# Reshaping a nanobody against a polymerase beta nucleotidyltransferase domain

The surface our nanobody covers runs across strands and neighboring helices, with aromatic and aliphatic side chains bordered by acidic ones. It belongs to a polymerase beta nucleotidyltransferase domain-containing protein from Bacteroidota.

Target: MKELRLDIKPRAHITRYVFGSAVYSDTPSDIDVAIIYDRQYVSVEDAIAYRRALVNEMRVLNSMMIDAILLSMEEEMEMAFLENAKYLAF

Starting nanobody: QVQLQESGGGLVQPGGSLRLSCAASGSISKHNVMGWYRQTPGNQRELVATISVLGSEVYADSLKGRFTISRENAENTVYLQMNSLKPEDTAIYYCKYKDLLLPPGSNKYWGQGTQVTVSS

Predicted starting complex, target first:
């Protein structure tokens, strides 16, 4: 895995994962992030704002493009987006 | 903007098979989920199957083993193979595309639907 700066401010009821080529390649072109929030405690508006801030901070820290997907916990249960992906929580 | 083009519906006898196709074109995102939902008159659309760009598949529990979803990422096309069809599978089948990089509320697209009719 490429060495990445992942010291991003955490938020209760939001989990974040790096996935994609940054996990398994020495030369990723961008960083893929999955952000999963609990709709019971985090509004969609706050989740959107969190994603925006995370993308901006990670882009500066790593000098790379950041592709961040945003899913509620219910949406991830319905889609199983990460089930077949290698990922790391941070 | 994303456009969805569905095909493959029609009339088939019980026990028969059909293969639905849905091609997405336009502003295709790096991270998306495509799938099929179905609807009968007077009811809500219900999940049939979805598949992410990463290959993760989800099926309605009652349809596992009879229906198989697949996708060709180079063509942004999703397929639904429907085997052992029953009269209760009669419905309008809708393709759905979801862009995971856009904000919620503006990231979903639906096809116009294709009729599947299973009848003797």
């Amino acid at each position: 895995m490429k060495e990445l700066r992942l010291d991003i401010k955490p938020r209760a009821h939001i989990t974040r994962y790096v996935f994609g080529s940054a996990v398994y390649s020495d030369t990723p072109s961008d960083i893929d992030v999955a952000i999963i929030y609990d709709r019971q405690y985090v509004s969609v508006e706050d989740a959107i704002a969190y994603r925006r801030a995370l993308v901006n901070e990670m882009r500066v820290l790593n000098s790379m493009m950041i592709d961040a997907i945003l899913l509620s916990m219910e949406e991830e249960m319905e889609m199983a987006f990460l089930e077949n992906a290698k990922y790391l929580a941070f | 903007q994303v456009q969805l083009q569905e095909s493959g519906g029609g009339l088939v006898q019980p026990g028969g098979s059909l293969r639905l196709s849905c091609a997405a074109s336009g502003s295709i995102s790096k991270h998306n989920v495509m799938g099929w939902y179905r609807q009968t008159p007077g009811n809500q659309r219900e999940l049939v199957a979805t598949i992410s760009v990463l290959g993760s598949e989800v099926y309605a529990d009652s349809l596992k083993g009879r229906f198989t979803i697949s996708r060709e990422n180079a063509e942004n096309t999703v397929y639904l193979q429907m085997n052992s069809l029953k009269p209760e599978d009669t419905a309008i089948y809708y393709c759905k595309y979801k862009d995971l990089l856009l904000p919620p509320g503006s990231n979903k697209y639906w096809g116009q639907g294709t009729q599947v009719t299973v009848s003797s």

Every structure here is a computer model, and every binding outcome is a prediction drawn from those models. Numbering is sequential along each chain, rather than by an antibody scheme.

At the start, the binder's CDR1 sets Lys30 against the target's Asp30, Asp32 and Asp67. CDR2 covers the target's Phe19 and Phe81, while CDR3 lies over its Ile69 and Met79 and reaches Glu75. We compare each variant with the parent sequence, the best design so far. Replacements are always in the binder.

## Lys30His/Leu100Tyr

This pair is expected to hurt binding badly. In the parent, Lys30 forms salt bridges with the target's aspartates, and Leu100 rests on its Ile69, Met79 and Phe81. Histidine is shorter and mostly neutral, and tyrosine is bulkier, but the variant cannot be placed reliably enough to test either explanation.

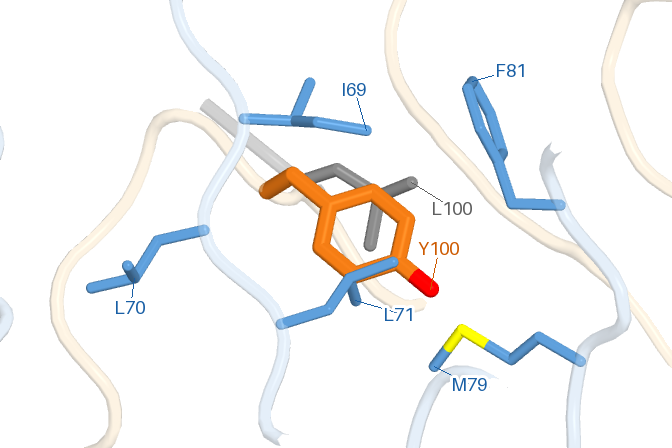
Leu100Tyr near target Ile69, Met79 and Phe81, with the variant laid onto the earlier pose (old side chain gray, new orange, target blue). The close-ups each come from a single predicted structure, whose polar contacts are dashed; only those that persist from model to model count as bonds in the text.

## Leu100Tyr/Leu102Ile

Predicted affinity decreases sharply with Leu100Tyr/Leu102Ile. Again there is no dependable pose. Leu102 only grazes the target's Arg51 in the parent, so suspicion falls on the tyrosine these two variants share, though it is never tested alone.

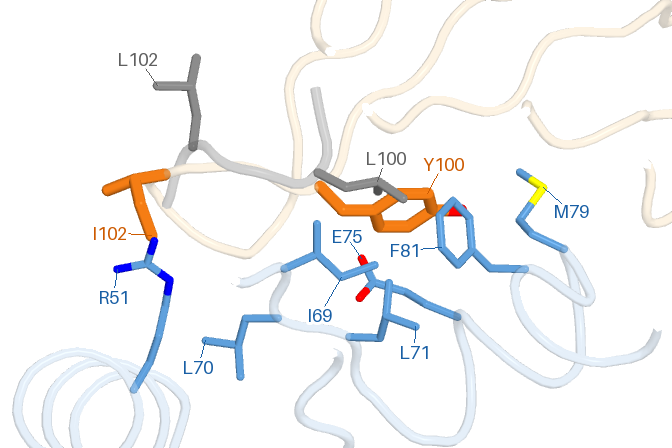
Leu100Tyr/Leu102Ile near target Arg51, Ile69, Met79 and Phe81.

## Thr50Tyr/Leu54Tyr/Gly55Pro/Leu102Met

This variant scores far below the parent. Tyr50 gains packing against the target's Glu78 and Met79, Tyr54 keeps leucine's partners, and positions 55 and 102 stay marginal. However, the binder's His31, Ser52 and Ser56 all lose their packing on target Phe81. Added bulk or a stiffening proline may unseat CDR2.

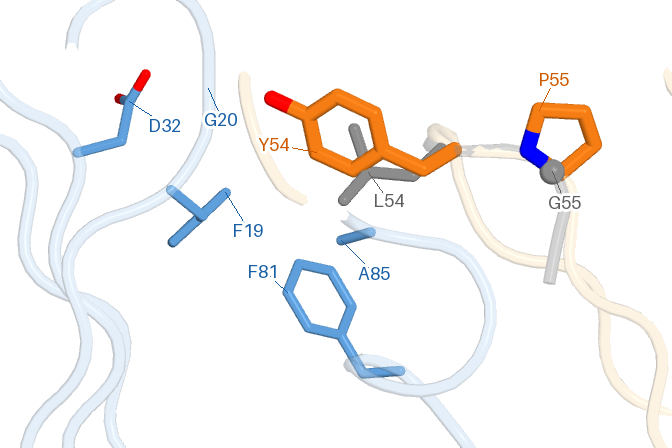
Leu54Tyr/Gly55Pro near target Phe19, Phe81 and Ala85.

## Lys30Arg/Leu101Gln

Here we expect a weaker binder. Arginine preserves the salt bridges of Lys30. Gln101, though, gives up leucine's packing on the target's Asp67, Ala68 and Ile69 for a backbone hydrogen bond to its Arg51. That lost nonpolar cover is the likelier cost.

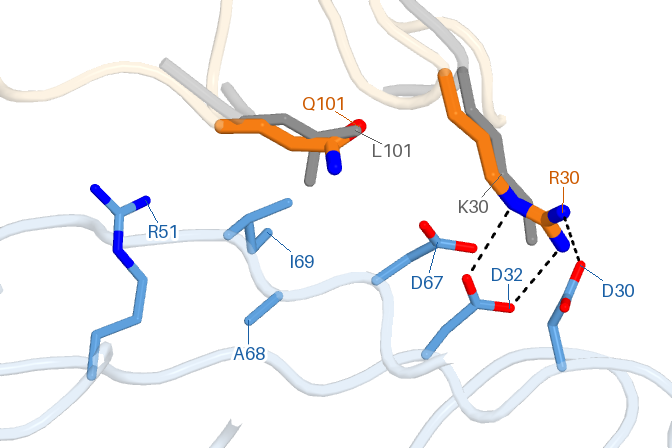
Lys30Arg/Leu101Gln near target Asp30, Asp32, Arg51, Asp67 and Ile69.

## Val33Asp/Ser56His/Leu101Asp

Together these are expected to hurt a great deal, and the binder's placement becomes uncertain. Val33 in the parent sits at the edge of the target's Met79 and Phe81, and Leu101 lies on its Asp67, so both sites seem inhospitable to negative charge. Histidine may also disturb Ser56's hydrogen bonds to the target backbone.

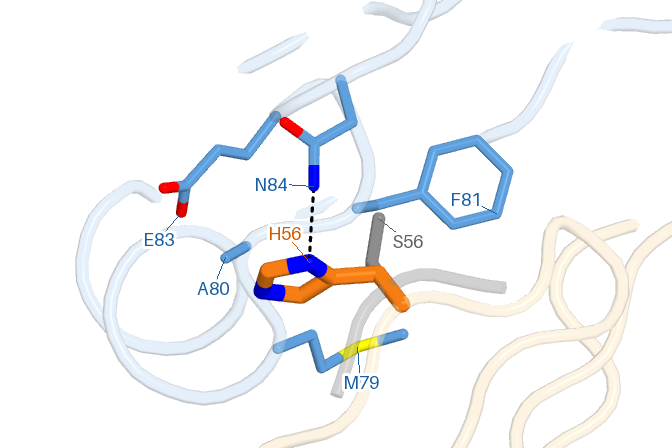
Ser56His near target Ala80, Phe81 and Asn84.

## Leu54Phe/Ser56Gly/Glu57Gly/Val58Thr

Predicted affinity increases with this CDR2 variant. Phe54 keeps leucine's contacts with the target's Phe19 and Phe81 and extends to Asn84 and Ala85. Thr58, similar in shape to valine, still lies against target Glu78 and Met79 and adds a hydrogen bond to the Glu78 backbone.

Gly56 surrenders serine's hydrogen bonds, and position 57 has no lasting contact either way. The wider ring and new hydroxyl plausibly outweigh that loss, although neither is isolated. All four replacements enter the parent sequence.

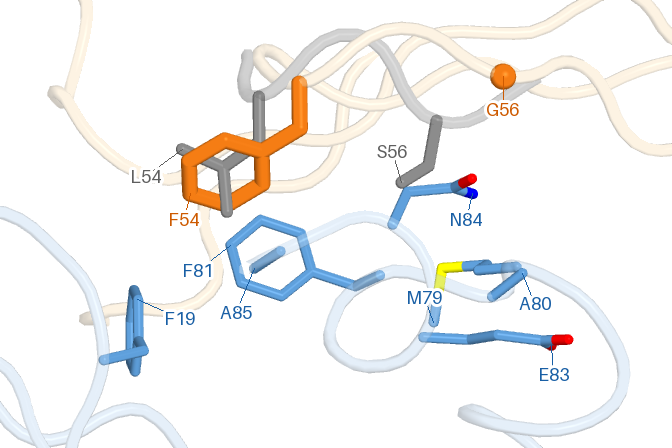
Leu54Phe/Ser56Gly near target Phe19, Phe81, Asn84 and Ala85.

## Phe54Leu/Gly57Glu/Thr58Val/Lys98Leu

This variant is expected to bind more weakly than the new parent. Leu54 no longer reaches the target's Asn84 and Ala85, Val58 lacks the hydrogen bond, and Glu57 adds little. In CDR3, Leu98 still touches target Met79 but cannot pair with Glu75. Any of these losses could contribute.

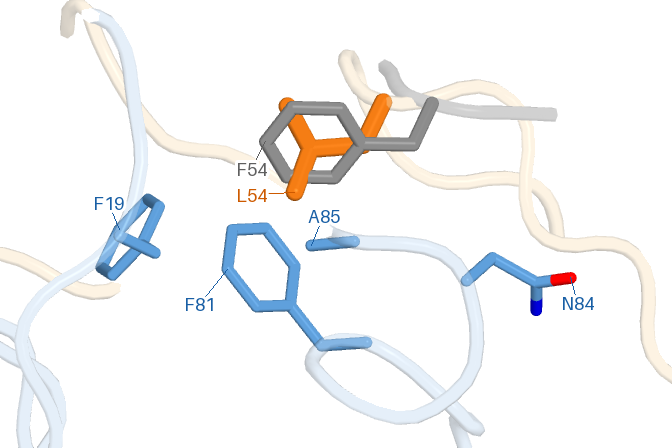
Phe54Leu near target Phe19, Phe81, Asn84 and Ala85.

## Lys98Arg/Leu102Arg/Asn107Asp

These CDR3 replacements are expected to help. Like lysine, Arg98 forms a salt bridge with the target's Glu75 and lies against Met79. Positions 102 and 107 have no persistent contact before or after, so the contacts do not explain the gain. Extra positive charge near an acidic surface is one possibility. We carry all three forward.

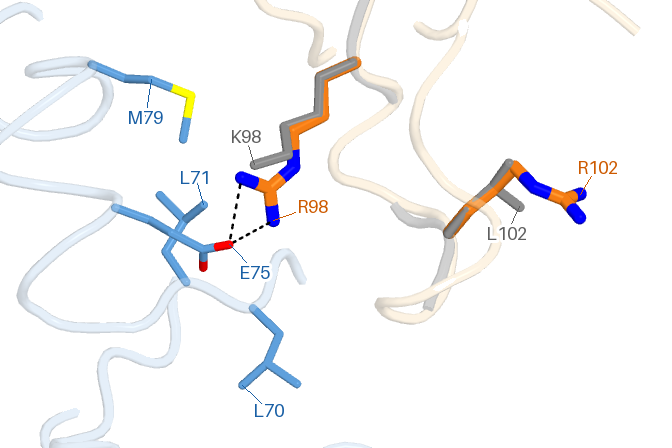
Lys98Arg/Leu102Arg near target Leu70, Leu71, Glu75 and Met79.

## Asn32Tyr/Phe54Met/Gly55Lys/Thr58Glu

Predicted affinity falls steeply. Lys55 finds salt bridges with the target's Asp30 and Asp32, far from the Asn84 that glycine bordered, suggesting a shifted binder. Met54 retains only target Phe81, Glu58 loses threonine's hydrogen bond and packing, and Tyr32 holds nothing steadily. New salt bridges need not mean a better interface.

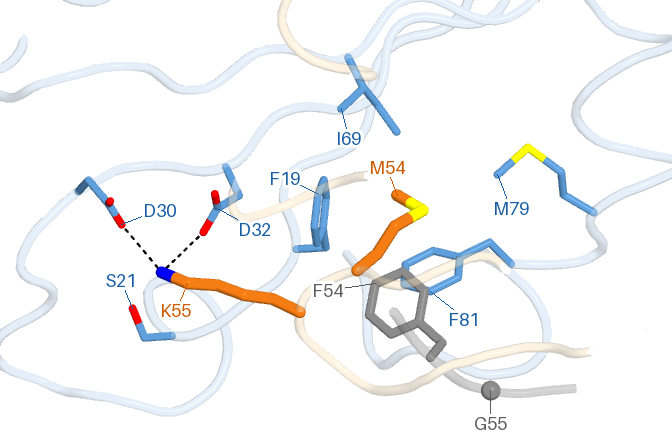
Phe54Met/Gly55Lys near target Phe19, Asp30, Asp32 and Phe81, with the old binder laid onto the new pose.

## Thr50Glu/Val53Leu/Leu100Ile

We expect a much weaker binder, and no trustworthy complex emerges. Thr50 in the parent borders the target's Glu78, which could repel a glutamate. Val53 skims target Phe81 and Leu100 rests on Ile69 and Phe81, where even modest changes of shape might matter.

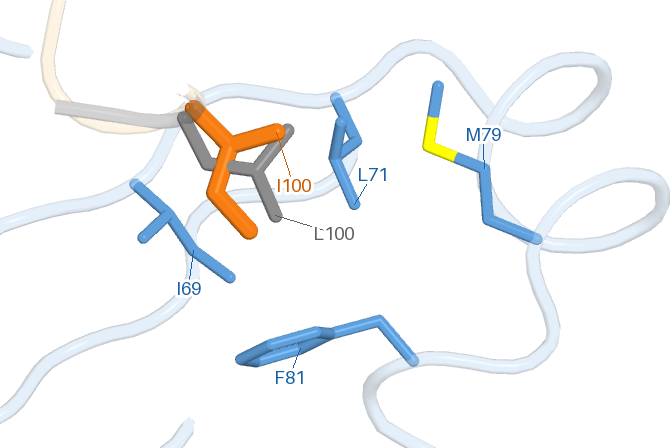
Leu100Ile near target Ile69, Leu71, Met79 and Phe81.

## Val33Trp/Leu100Tyr/Pro104Trp

This aromatic trio scores far below the parent. Tyr100 actually touches more than leucine does, adding the target's Leu71 and Met79. But Trp33 loses target Phe81 while hydrogen bonding to the Met79 backbone, and Trp104 leaves proline's seat on Val44, Ile48 and Leu70 for Glu75. The large rings seem to disrupt a fit built on compact side chains.

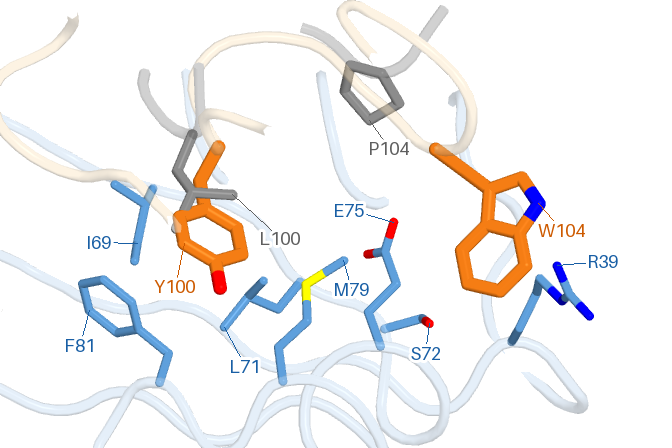
Leu100Tyr/Pro104Trp near target Ile69, Leu71, Glu75, Met79 and Phe81.

## Ser52Thr/Gly56Leu/Leu100Pro/Leu101Ser

Predicted affinity decreases greatly. Thr52 stays on the target's Phe81, and Leu56 gains packing around Asn84. Pro100 makes backbone hydrogen bonds with target Arg51 and Leu70 but leaves Phe81, while Ser101 loses Asp67 and Ile69. The binder's Lys30 also loses its salt bridge to Asp67. The new contacts apparently cannot compensate.

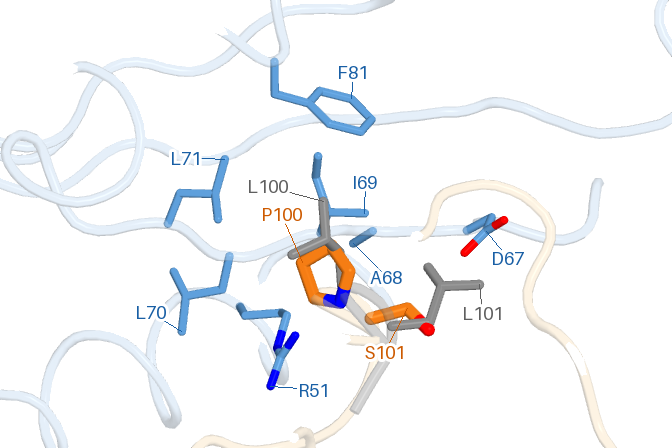
Leu100Pro/Leu101Ser near target Arg51, Asp67, Ile69, Leu70 and Phe81.

## Phe54Leu/Gly57Pro/Arg98Lys/Lys108Gly

This set is expected to hurt severely. Lys98 keeps arginine's partners, and positions 57 and 108 have little or no target contact. The clearest change is at Leu54, which holds target Phe81 but loses Phe19, Asn84 and Ala85. Proline may also constrain the loop.

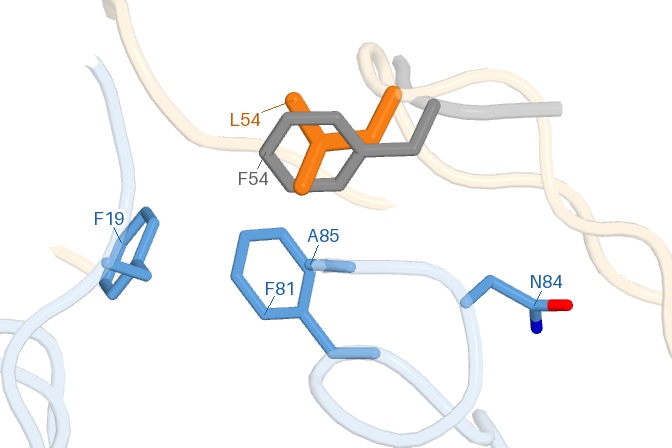
Phe54Leu near target Phe19, Phe81, Asn84 and Ala85.

## Ser52Gly/Phe54Tyr

With this pair, we expect a stronger binder. Tyr54 keeps all of phenylalanine's partners. Gly52 largely gives up serine's contact with target Phe81, but the binder's Val53 now settles against that ring, and Gly55 makes a backbone hydrogen bond to target Asn84.

Removing a side chain may let the loop sit closer. Tyr54 also appeared in a much poorer variant, so its surroundings seem to matter. Both replacements join the parent sequence.

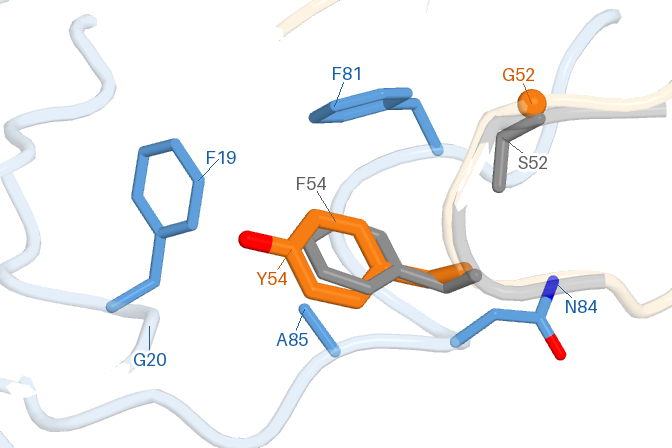
Phe54Tyr/Ser52Gly near target Phe19, Phe81, Asn84 and Ala85.

## Gly52Asn/Tyr54Leu/Thr58Val/Pro103Gly

This variant scores far below the updated parent. Asn52 gains contact with the target's Phe81, but Leu54 again loses Phe19, Asn84 and Ala85. Val58 drops the hydrogen bond to target Glu78 and the packing on Met79, while position 103 remains peripheral. Thinner CDR2 coverage is a plausible cause.

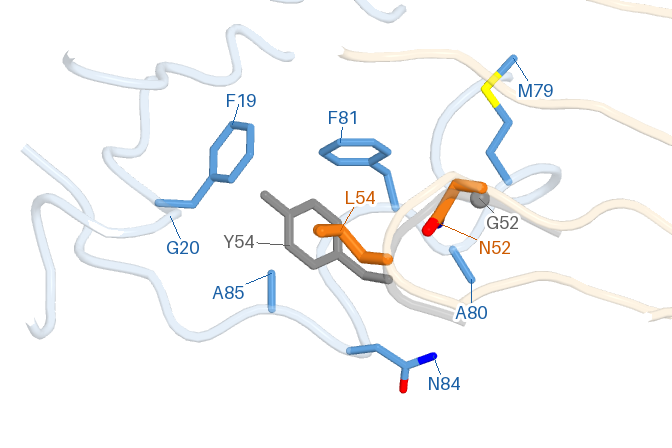
Tyr54Leu/Gly52Asn near target Phe19, Phe81, Asn84 and Ala85.

## Lys30Tyr/Tyr54Asn/Gly55Thr/Arg102Glu

Predicted affinity decreases. Tyr30 loses the target's aspartates, and Asn54 loses the whole patch that tyrosine covers. Thr55 trades a backbone hydrogen bond for packing on target Phe81 and Asn84, and Glu102 stays marginal. New contacts between the binder's Tyr37 and target Glu78 may soften the loss.

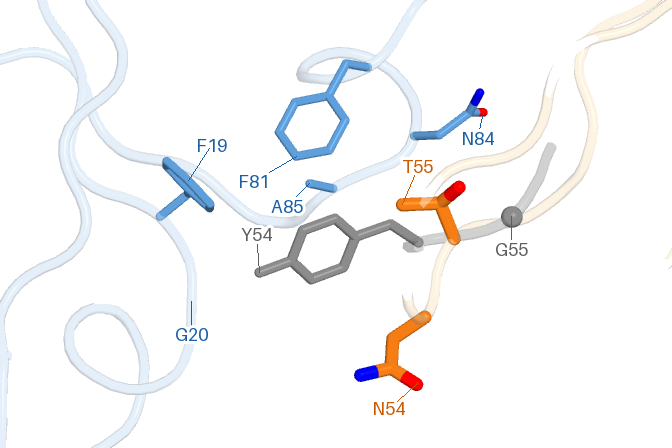
Tyr54Asn/Gly55Thr near target Phe19, Phe81, Asn84 and Ala85.

## Asn32Tyr/Gly55Ser/Gly56Leu/Leu101Asp

We expect a far weaker binder here. Ser55 and Leu56 lose the glycines' backbone hydrogen bonds to the target's Asn84, and Tyr32 adds little. Asp101 exchanges packing on target Asp67, Ala68 and Ile69 for a backbone hydrogen bond to Arg51. Both CDR2 and CDR3 appear to loosen.

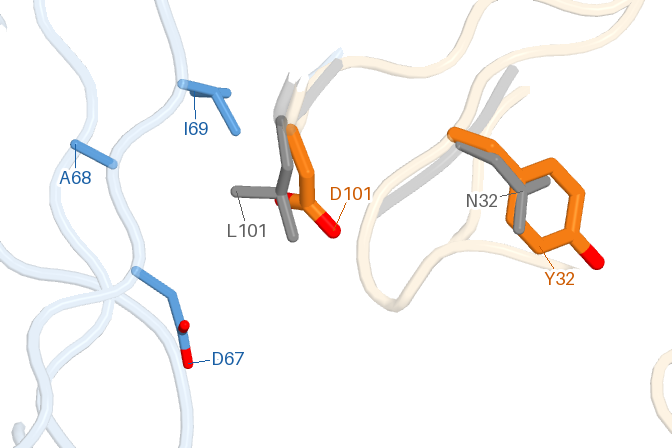
Leu101Asp/Asn32Tyr near target Asp67, Ala68 and Ile69.

## The resulting design

The best design overall carries Ser52Gly/Leu54Tyr/Ser56Gly/Glu57Gly/Val58Thr/Lys98Arg/Leu102Arg/Asn107Asp. It is expected to be a much stronger binder than the starting nanobody, and its interface is modeled with confidence.

Final nanobody: QVQLQESGGGLVQPGGSLRLSCAASGSISKHNVMGWYRQTPGNQRELVATIGVYGGGTYADSLKGRFTISRENAENTVYLQMNSLKPEDTAIYYCKYRDLLRPPGSDKYWGQGTQVTVSS

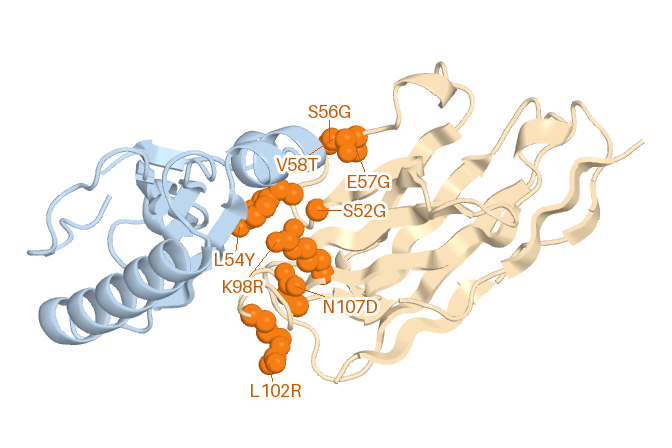
The whole final complex, with the target pale blue, the binder pale orange and side chains that differ from the start as orange spheres.

## What this target wants

Because replacements always come in groups, these preferences are inferences. The predictions favor an aromatic ring at binder position 54, spanning the target's Phe19, Phe81, Asn84 and Ala85. They favor glycines around it, with the backbone at 55 and 56 bonding to Asn84, and threonine at 58 to reach the Glu78 backbone.

They favor positive charge at binder positions 30 and 98, facing the target's aspartate cluster and Glu75. Between those sites, the binder's His31, Val33, Leu100 and Leu101 cover the surface around target Ile69 and Phe81, while Pro104 sits on Val44, Ile48 and Leu70.

The predictions argue against reshaping Leu100, making position 101 polar, shrinking the ring at 54, adding a side chain at 55, or buying new contacts at the expense of this close nonpolar fit.